# Designing a minibinder against a bacterial Knr4/Smi1-like domain-containing protein

Target sequence: MLSQKIINKILETGFYFDDEFDFEKNKIVLTQESREWFRDNLGLKYLNSAFVDFYSFCSGGCGPNDNADCLYGLEEICEDYKQSFHADDYPNITDRYLQISSIEGEGSYFYDKKTDAVYDVDWGDMDDFMAGRLKPIFTSFYDFLEWYYSEED

Starting binder sequence: SYRKQYEYLVKMIDKAMKRVLEVADEIEKAGGKDEELKKRLKFLLKGHYRDFQFAKEKAERFPDEEIKKQMLKEINEALEVLERLSQ

Structure prediction before any mutation:
């Protein structure tokens, strides 16, 4: 579940869906059926997660952290899931990972569906990444969001 | 706000294009012989072209017509540069 601090930061950016947010209760509107969409369309196992809460509400875009890549919205994540940018070299990449950012400069963020971790993977490190030799930049998506919406860094 | 979203788009495009042009310039300075830099440029061109096409699709649905026109202008100019570098 997202903290009120993160929700307020998303609202400040304008990158969100009005009809997925209850402004009177200051809460994300998310049903079990909407959570199951993520399993059926992105192959997620863990539906009560910060990842699902975030992408049900946020439409992607940039945050206040100038050093962070802009995030894909759910639409871009789905398009990459259907045909991964990296599929020619790594045909099974979406079995485990979702690309969640644009390619700004050196690489992209990847969400690990198995562990909830986030990786920052440079274009030259993809072999190491797929071999399990890279460490995540955050071990949970919630911690990644706290960093992403911070003004530090 | 819609203006803030435009500003983020421009920042994303500027960062991407700066990097693409830097790598292209490094290849030229190396006399076109650095195969690792060529692979890097190919990766950047393919990736940014796709990301700018995503941005274009979102911009075409943008509610504010003036900001929409500004977004599309920026995106189309960037796509043209990527197409020329891909020749």

All structures and binding changes described here are computational predictions, not experimental observations.

## Helix 2 and the target surface around Y72 and F85

The first variant edits the starting binder, which serves as the template, with F to K at position 43 and D to G at position 51. F43 rests against target F85, H86, I103 and W123, while D51 touches target S102 and hydrogen-bonds to Y72 and the I103 backbone. The predicted effect is negative. K43 keeps only target F85 and W123, and G51 makes no lasting contact. Losing either the aromatic ring or the hydrogen bonds could be responsible.

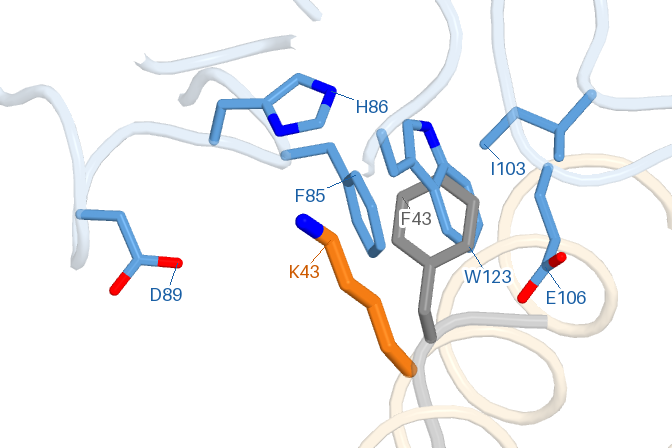
F to K at position 43 near target F85, H86, I103 and W123, with the old side chain gray, the new one orange and target residues blue. Dashes in these pictures mark polar contacts in a single prediction; the text counts only contacts that most of the models share.

R to V at position 50 replaces an arginine that lies against target F85 and forms a salt bridge with D80. The modelled interface deteriorates. Valine only grazes target F85, and the lost charge pairing is the likely cost.

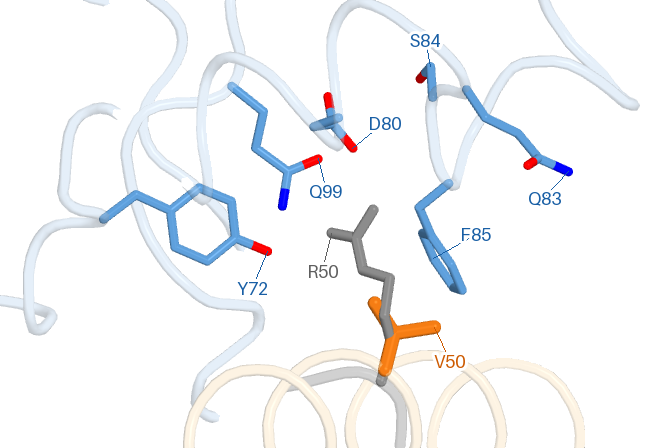
R to V at position 50, with target D80, Q83 and F85.

## Contacts along both helices

Q to I at position 5 comes with Y to K at position 8. Both original residues touch target F15; Q5 also hydrogen-bonds to the target G14 backbone, and Y8 meets target C62. The predicted effect is neutral, and the template stays. I5 retains target F15 without the hydrogen bond, while K8 keeps target C62 and bonds to the G63 and N65 backbone. A gain and a loss may be cancelling.

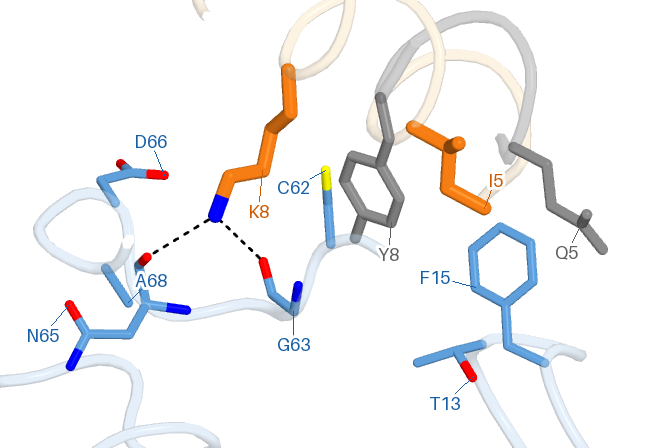
Q to I at position 5 and Y to K at position 8, with target F15, C62, G63 and N65.

E to K at position 36 reverses the charge of a residue lying against target W123. The effect is predicted to be negative. K36 finds no stable partner, and binder Q5 and H48 lose their hydrogen bonds to the target backbone. These losses may account for the result, though the contacts do not explain why the edit acts so far away.

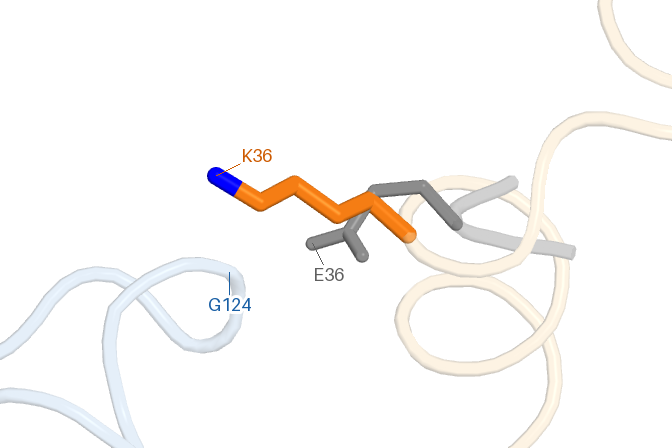
E to K at position 36 near target G124, with the old binder laid onto the new pose.

D to I at position 51 puts a hydrophobic side chain where aspartate bonds to target Y72 and the I103 backbone. In the model, the interface deteriorates. The binder adopts a different pose, with I51 against target E76. This suggests that the aspartate's hydrogen bonds help set the binder's position.

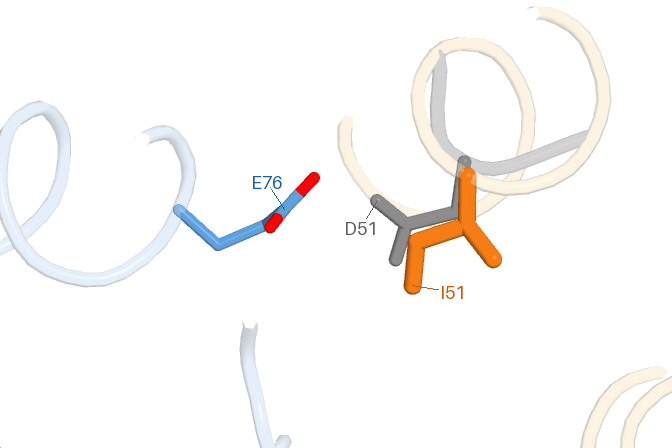
D to I at position 51 near target E76, with the old binder laid onto the new pose.

The next variant combines K to R at position 15, E to Y at position 36 and K to S at position 58. K15 pairs with target D69 and E104, E36 touches target W123, and K58 engages target E76 and the S59 backbone. The predicted effect is negative. The pose shifts: R15 bonds to the target A68 backbone, Y36 meets target F85, and S58 has no steady partner. The lost salt bridges are a plausible cause, but no single edit can be blamed.

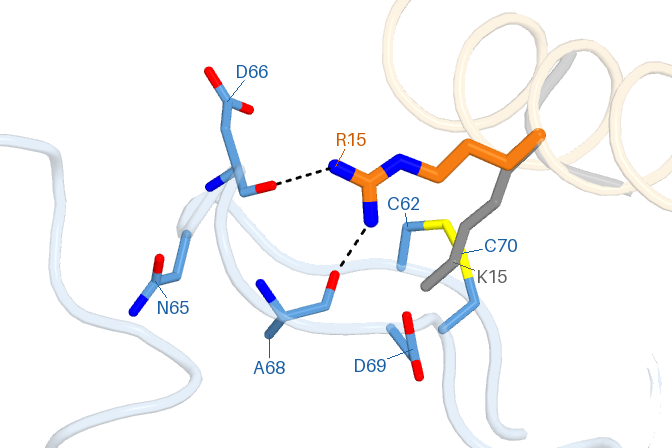
K to R at position 15 near target A68 and D69, with the old binder laid onto the new pose.

Y to K at position 8 is now made alone, removing the ring that touches target F15 and C62. The modelled interface improves, and this variant becomes the template. K8 keeps target C62, bonds to the G63 and N65 backbone, and forms a salt bridge with D66. A flexible, positive side chain seems to suit this loop's carbonyls and acidic group. By comparison, the isoleucine at binder position 5 probably offset this benefit earlier.

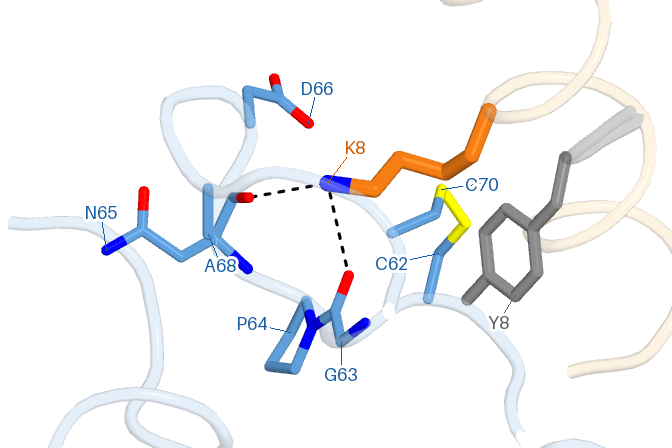
Y to K at position 8, with target C62, G63, N65 and D66.

## The acidic target helix around E76 and D80

F to H at position 54 alters a ring that sits against target Y72, E76 and E79. The predicted effect is negative. H54 stays by both glutamates and gains a hydrogen bond to target E79, but loses Y72. The new polar contact apparently does not repay the lost aromatic packing.

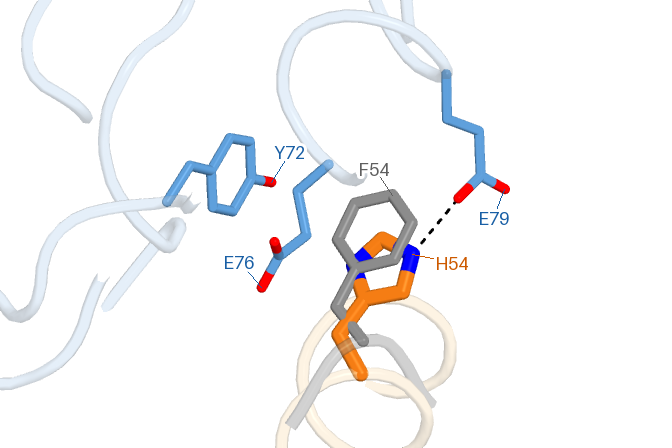
F to H at position 54, with target Y72, E76 and E79.

R to K at position 40 is paired with R to E at position 50. R40 forms a salt bridge with target E106, while R50 pairs with target D80 and bonds to the Q83 backbone. The modelled interface deteriorates sharply. K40 preserves its salt bridge and touches target W123, whereas E50 contacts only target F85. Placing an acid near target D80 is the likelier problem, in keeping with the earlier valine result, although the edits are not separated.

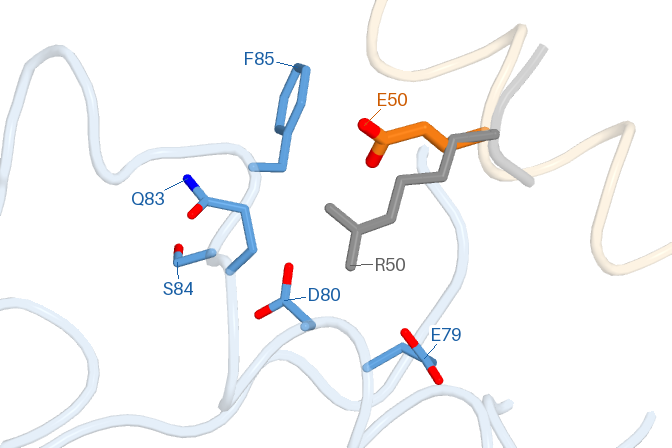
R to E at position 50, with target E79, D80, Q83 and F85.

## The target loops around D66 and E104

K to R at position 4 changes a residue that forms a salt bridge with target D66. The modelled interface fares about the same, so the edit is not kept. R4 holds the bridge and adds contact with target P64, including a backbone hydrogen bond. The positive charge, which both residues supply, may be what counts.

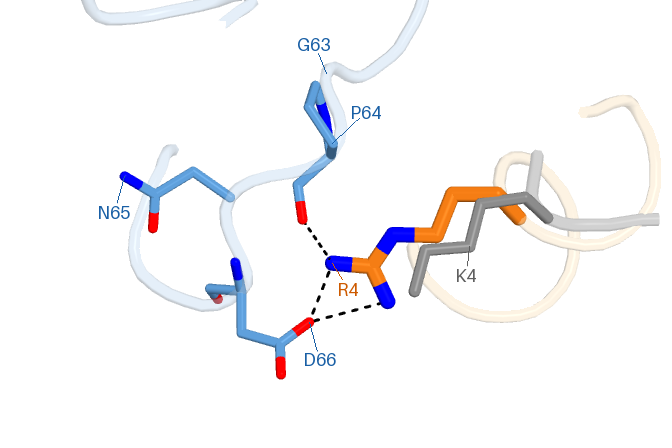
K to R at position 4, with target P64 and D66.

M to F at position 12 enlarges a side chain that touches target E104. Here the predicted effect is negative. The phenylalanine reaches target S102 as well, but binder Y2 loses target T13 and G14, and binder Q5 also loses T13. The rigid ring may change how helix 1 sits, at the expense of its N-terminal contacts.

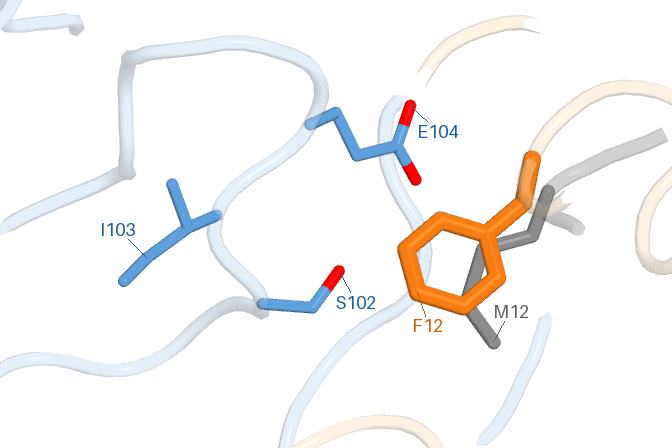
M to F at position 12, with target S102, I103 and E104.

Y to N at position 2, K to F at position 15 and G to N at position 47 come together. Y2 lies against target T13 and G14, K15 bonds to the target E104 backbone, and G47 just brushes target F85 and I103. The predicted effect is strongly negative. The binder can no longer be placed reliably, so there are no new contacts to interpret. Lost helix 1 contacts and crowding at position 47 are both possible causes.

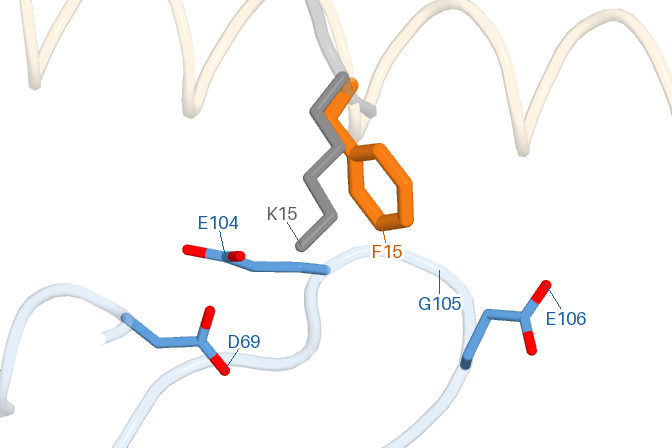
K to F at position 15, with target D69, E104 and E106.

Another variant carries R to E at position 40, D to G at position 51 and R to P at position 61. The arginines pair with target E106 and E75 respectively, and D51 bonds to target Y72 and the I103 backbone. The modelled interface deteriorates greatly, and no trustworthy pose emerges. Any of the edits could contribute: glutamate may repel target E106, glycine has no side chain for hydrogen bonding, and proline tends to disrupt helices.

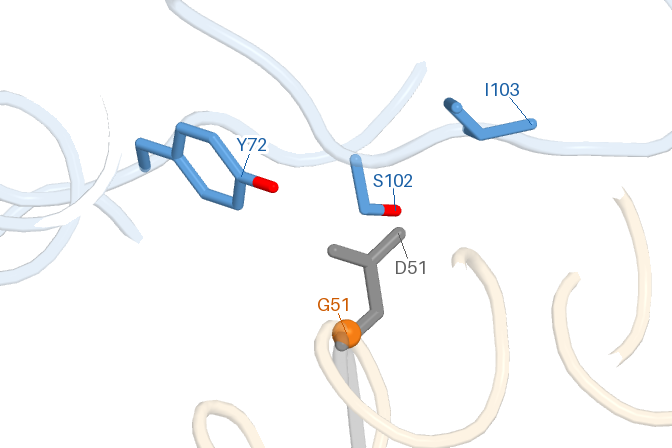
D to G at position 51, with target Y72, S102 and I103.

## The target surface from F15 to Y72

K to R at position 4 returns alongside E to R at position 57 and F to V at position 62. K4 pairs with target D66, E57 has no persistent contact, and F62, in the loop after helix 2, touches target F15. The predicted effect is positive, and all three edits enter the template. R4 keeps target D66 and bonds to the P64 backbone, R57 forms a salt bridge with target E79, and V62 still meets target F15. Since the position 4 edit was neutral alone, the charge reversal beside the acidic helix is an appealing explanation, but it is not isolated from the valine.

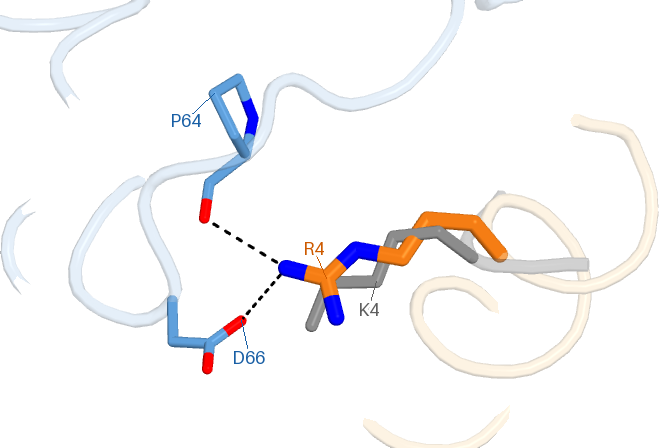
K to R at position 4, shown beside target P64 and D66.

Q to A at position 5 shortens a residue that now touches target F15, G61 and C62 and bonds to the C62 backbone. A large deterioration of the modelled interface follows. A5 retains only target F15, while binder K58 and V62 lose that ring and binder Y2 loses target G14. Glutamine's reach and polar tip probably help seat this whole region.

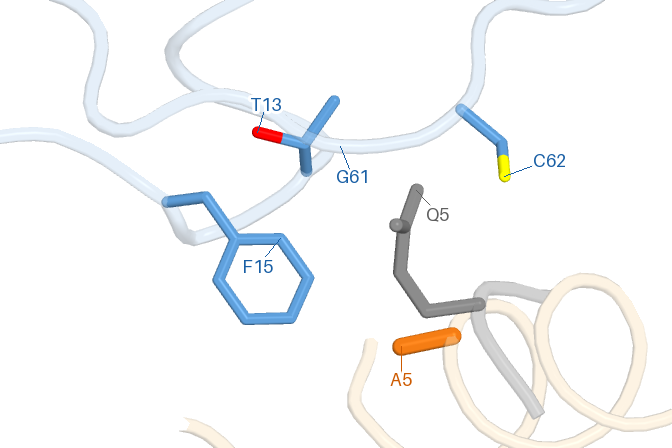
Q to A at position 5, with target F15, G61 and C62.

R to Y at position 40 and D to I at position 51 replace the side chains that bond to target E106, Y72 and the I103 backbone. The effect is predicted to be strongly negative. No dependable placement is found for the binder. This fits the earlier change of pose with I51 alone, and losing the arginine's salt bridge may add to the damage.

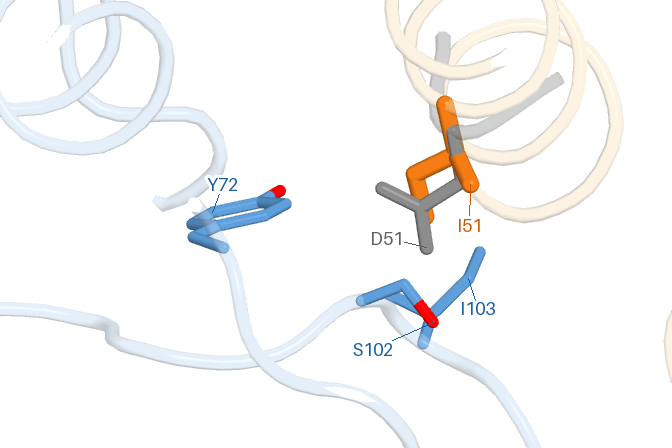
D to I at position 51, with target Y72, S102 and I103.

F to G at position 43 is combined with K to W at position 58. F43 rests on target F85, H86 and W123, while K58 touches target F15 and bonds to the S59 backbone. The modelled interface improves, and both edits join the template. G43 only skims target F85 and W123, but W58 settles against target G60, G61, C70, L71 and Y72 and hydrogen-bonds to E76. The indole's broad contact plausibly outweighs the loss of the phenyl ring, although neither edit is tested alone.

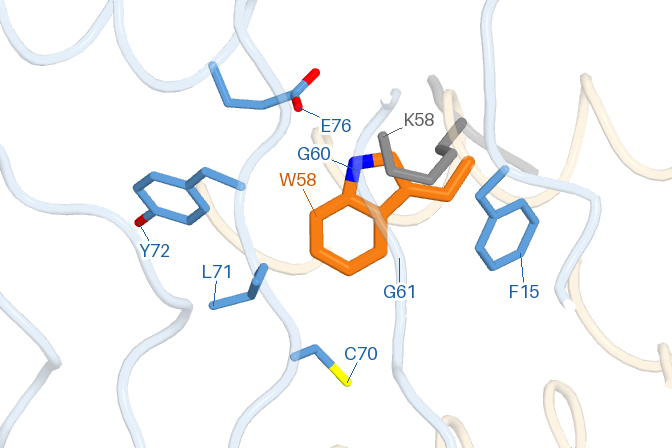
K to W at position 58, with target G60, G61, C70, L71, Y72 and E76.

## The whole interface

This variant is the best overall, with a confidently modelled interface that is predicted to be far better than the starting one. It carries K to R at position 4, Y to K at position 8, F to G at position 43, E to R at position 57, K to W at position 58 and F to V at position 62.

Final binder sequence: SYRRQYEKLVKMIDKAMKRVLEVADEIEKAGGKDEELKKRLKGLLKGHYRDFQFAKRWAERVPDEEIKKQMLKEINEALEVLERLSQ

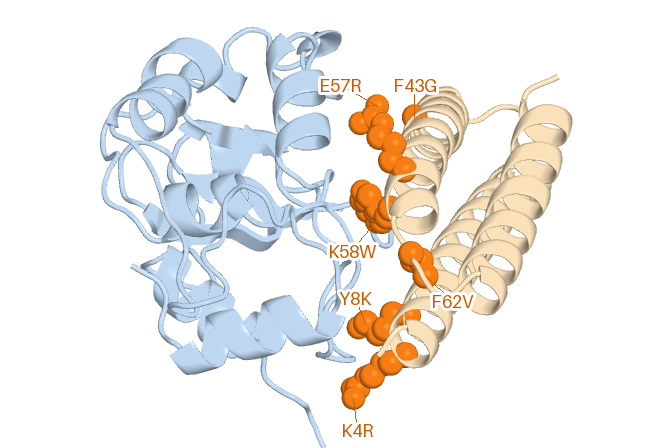
The final complex, with the target pale blue, the binder pale orange and side chains that differ from the start as orange spheres.

The predictions favor a binder that meets this acidic target with well-placed positive charges. On helix 1, that means lysine or arginine at position 4 for target D66, and lysine at position 8 for the backbone of the same loop. Binder K15, R19 and R40 face target E104 and E106, while binder R50 and R57 engage the acidic target helix from E75 to D80.

They also favor specific polar and aromatic side chains: glutamine at position 5 for the target C62 backbone, aspartate at position 51 for target Y72 and the I103 backbone, and phenylalanine at position 54 against target Y72. Tryptophan at position 58 is favored at least in combination with glycine at position 43.

The predictions argue against replacing binder D51, shortening Q5, removing the positive charge at position 50, or placing phenylalanine at position 12 or histidine at position 54. Added positive charge appears useful only where it finds a partner, as the unfavorable lysine at position 36 suggests.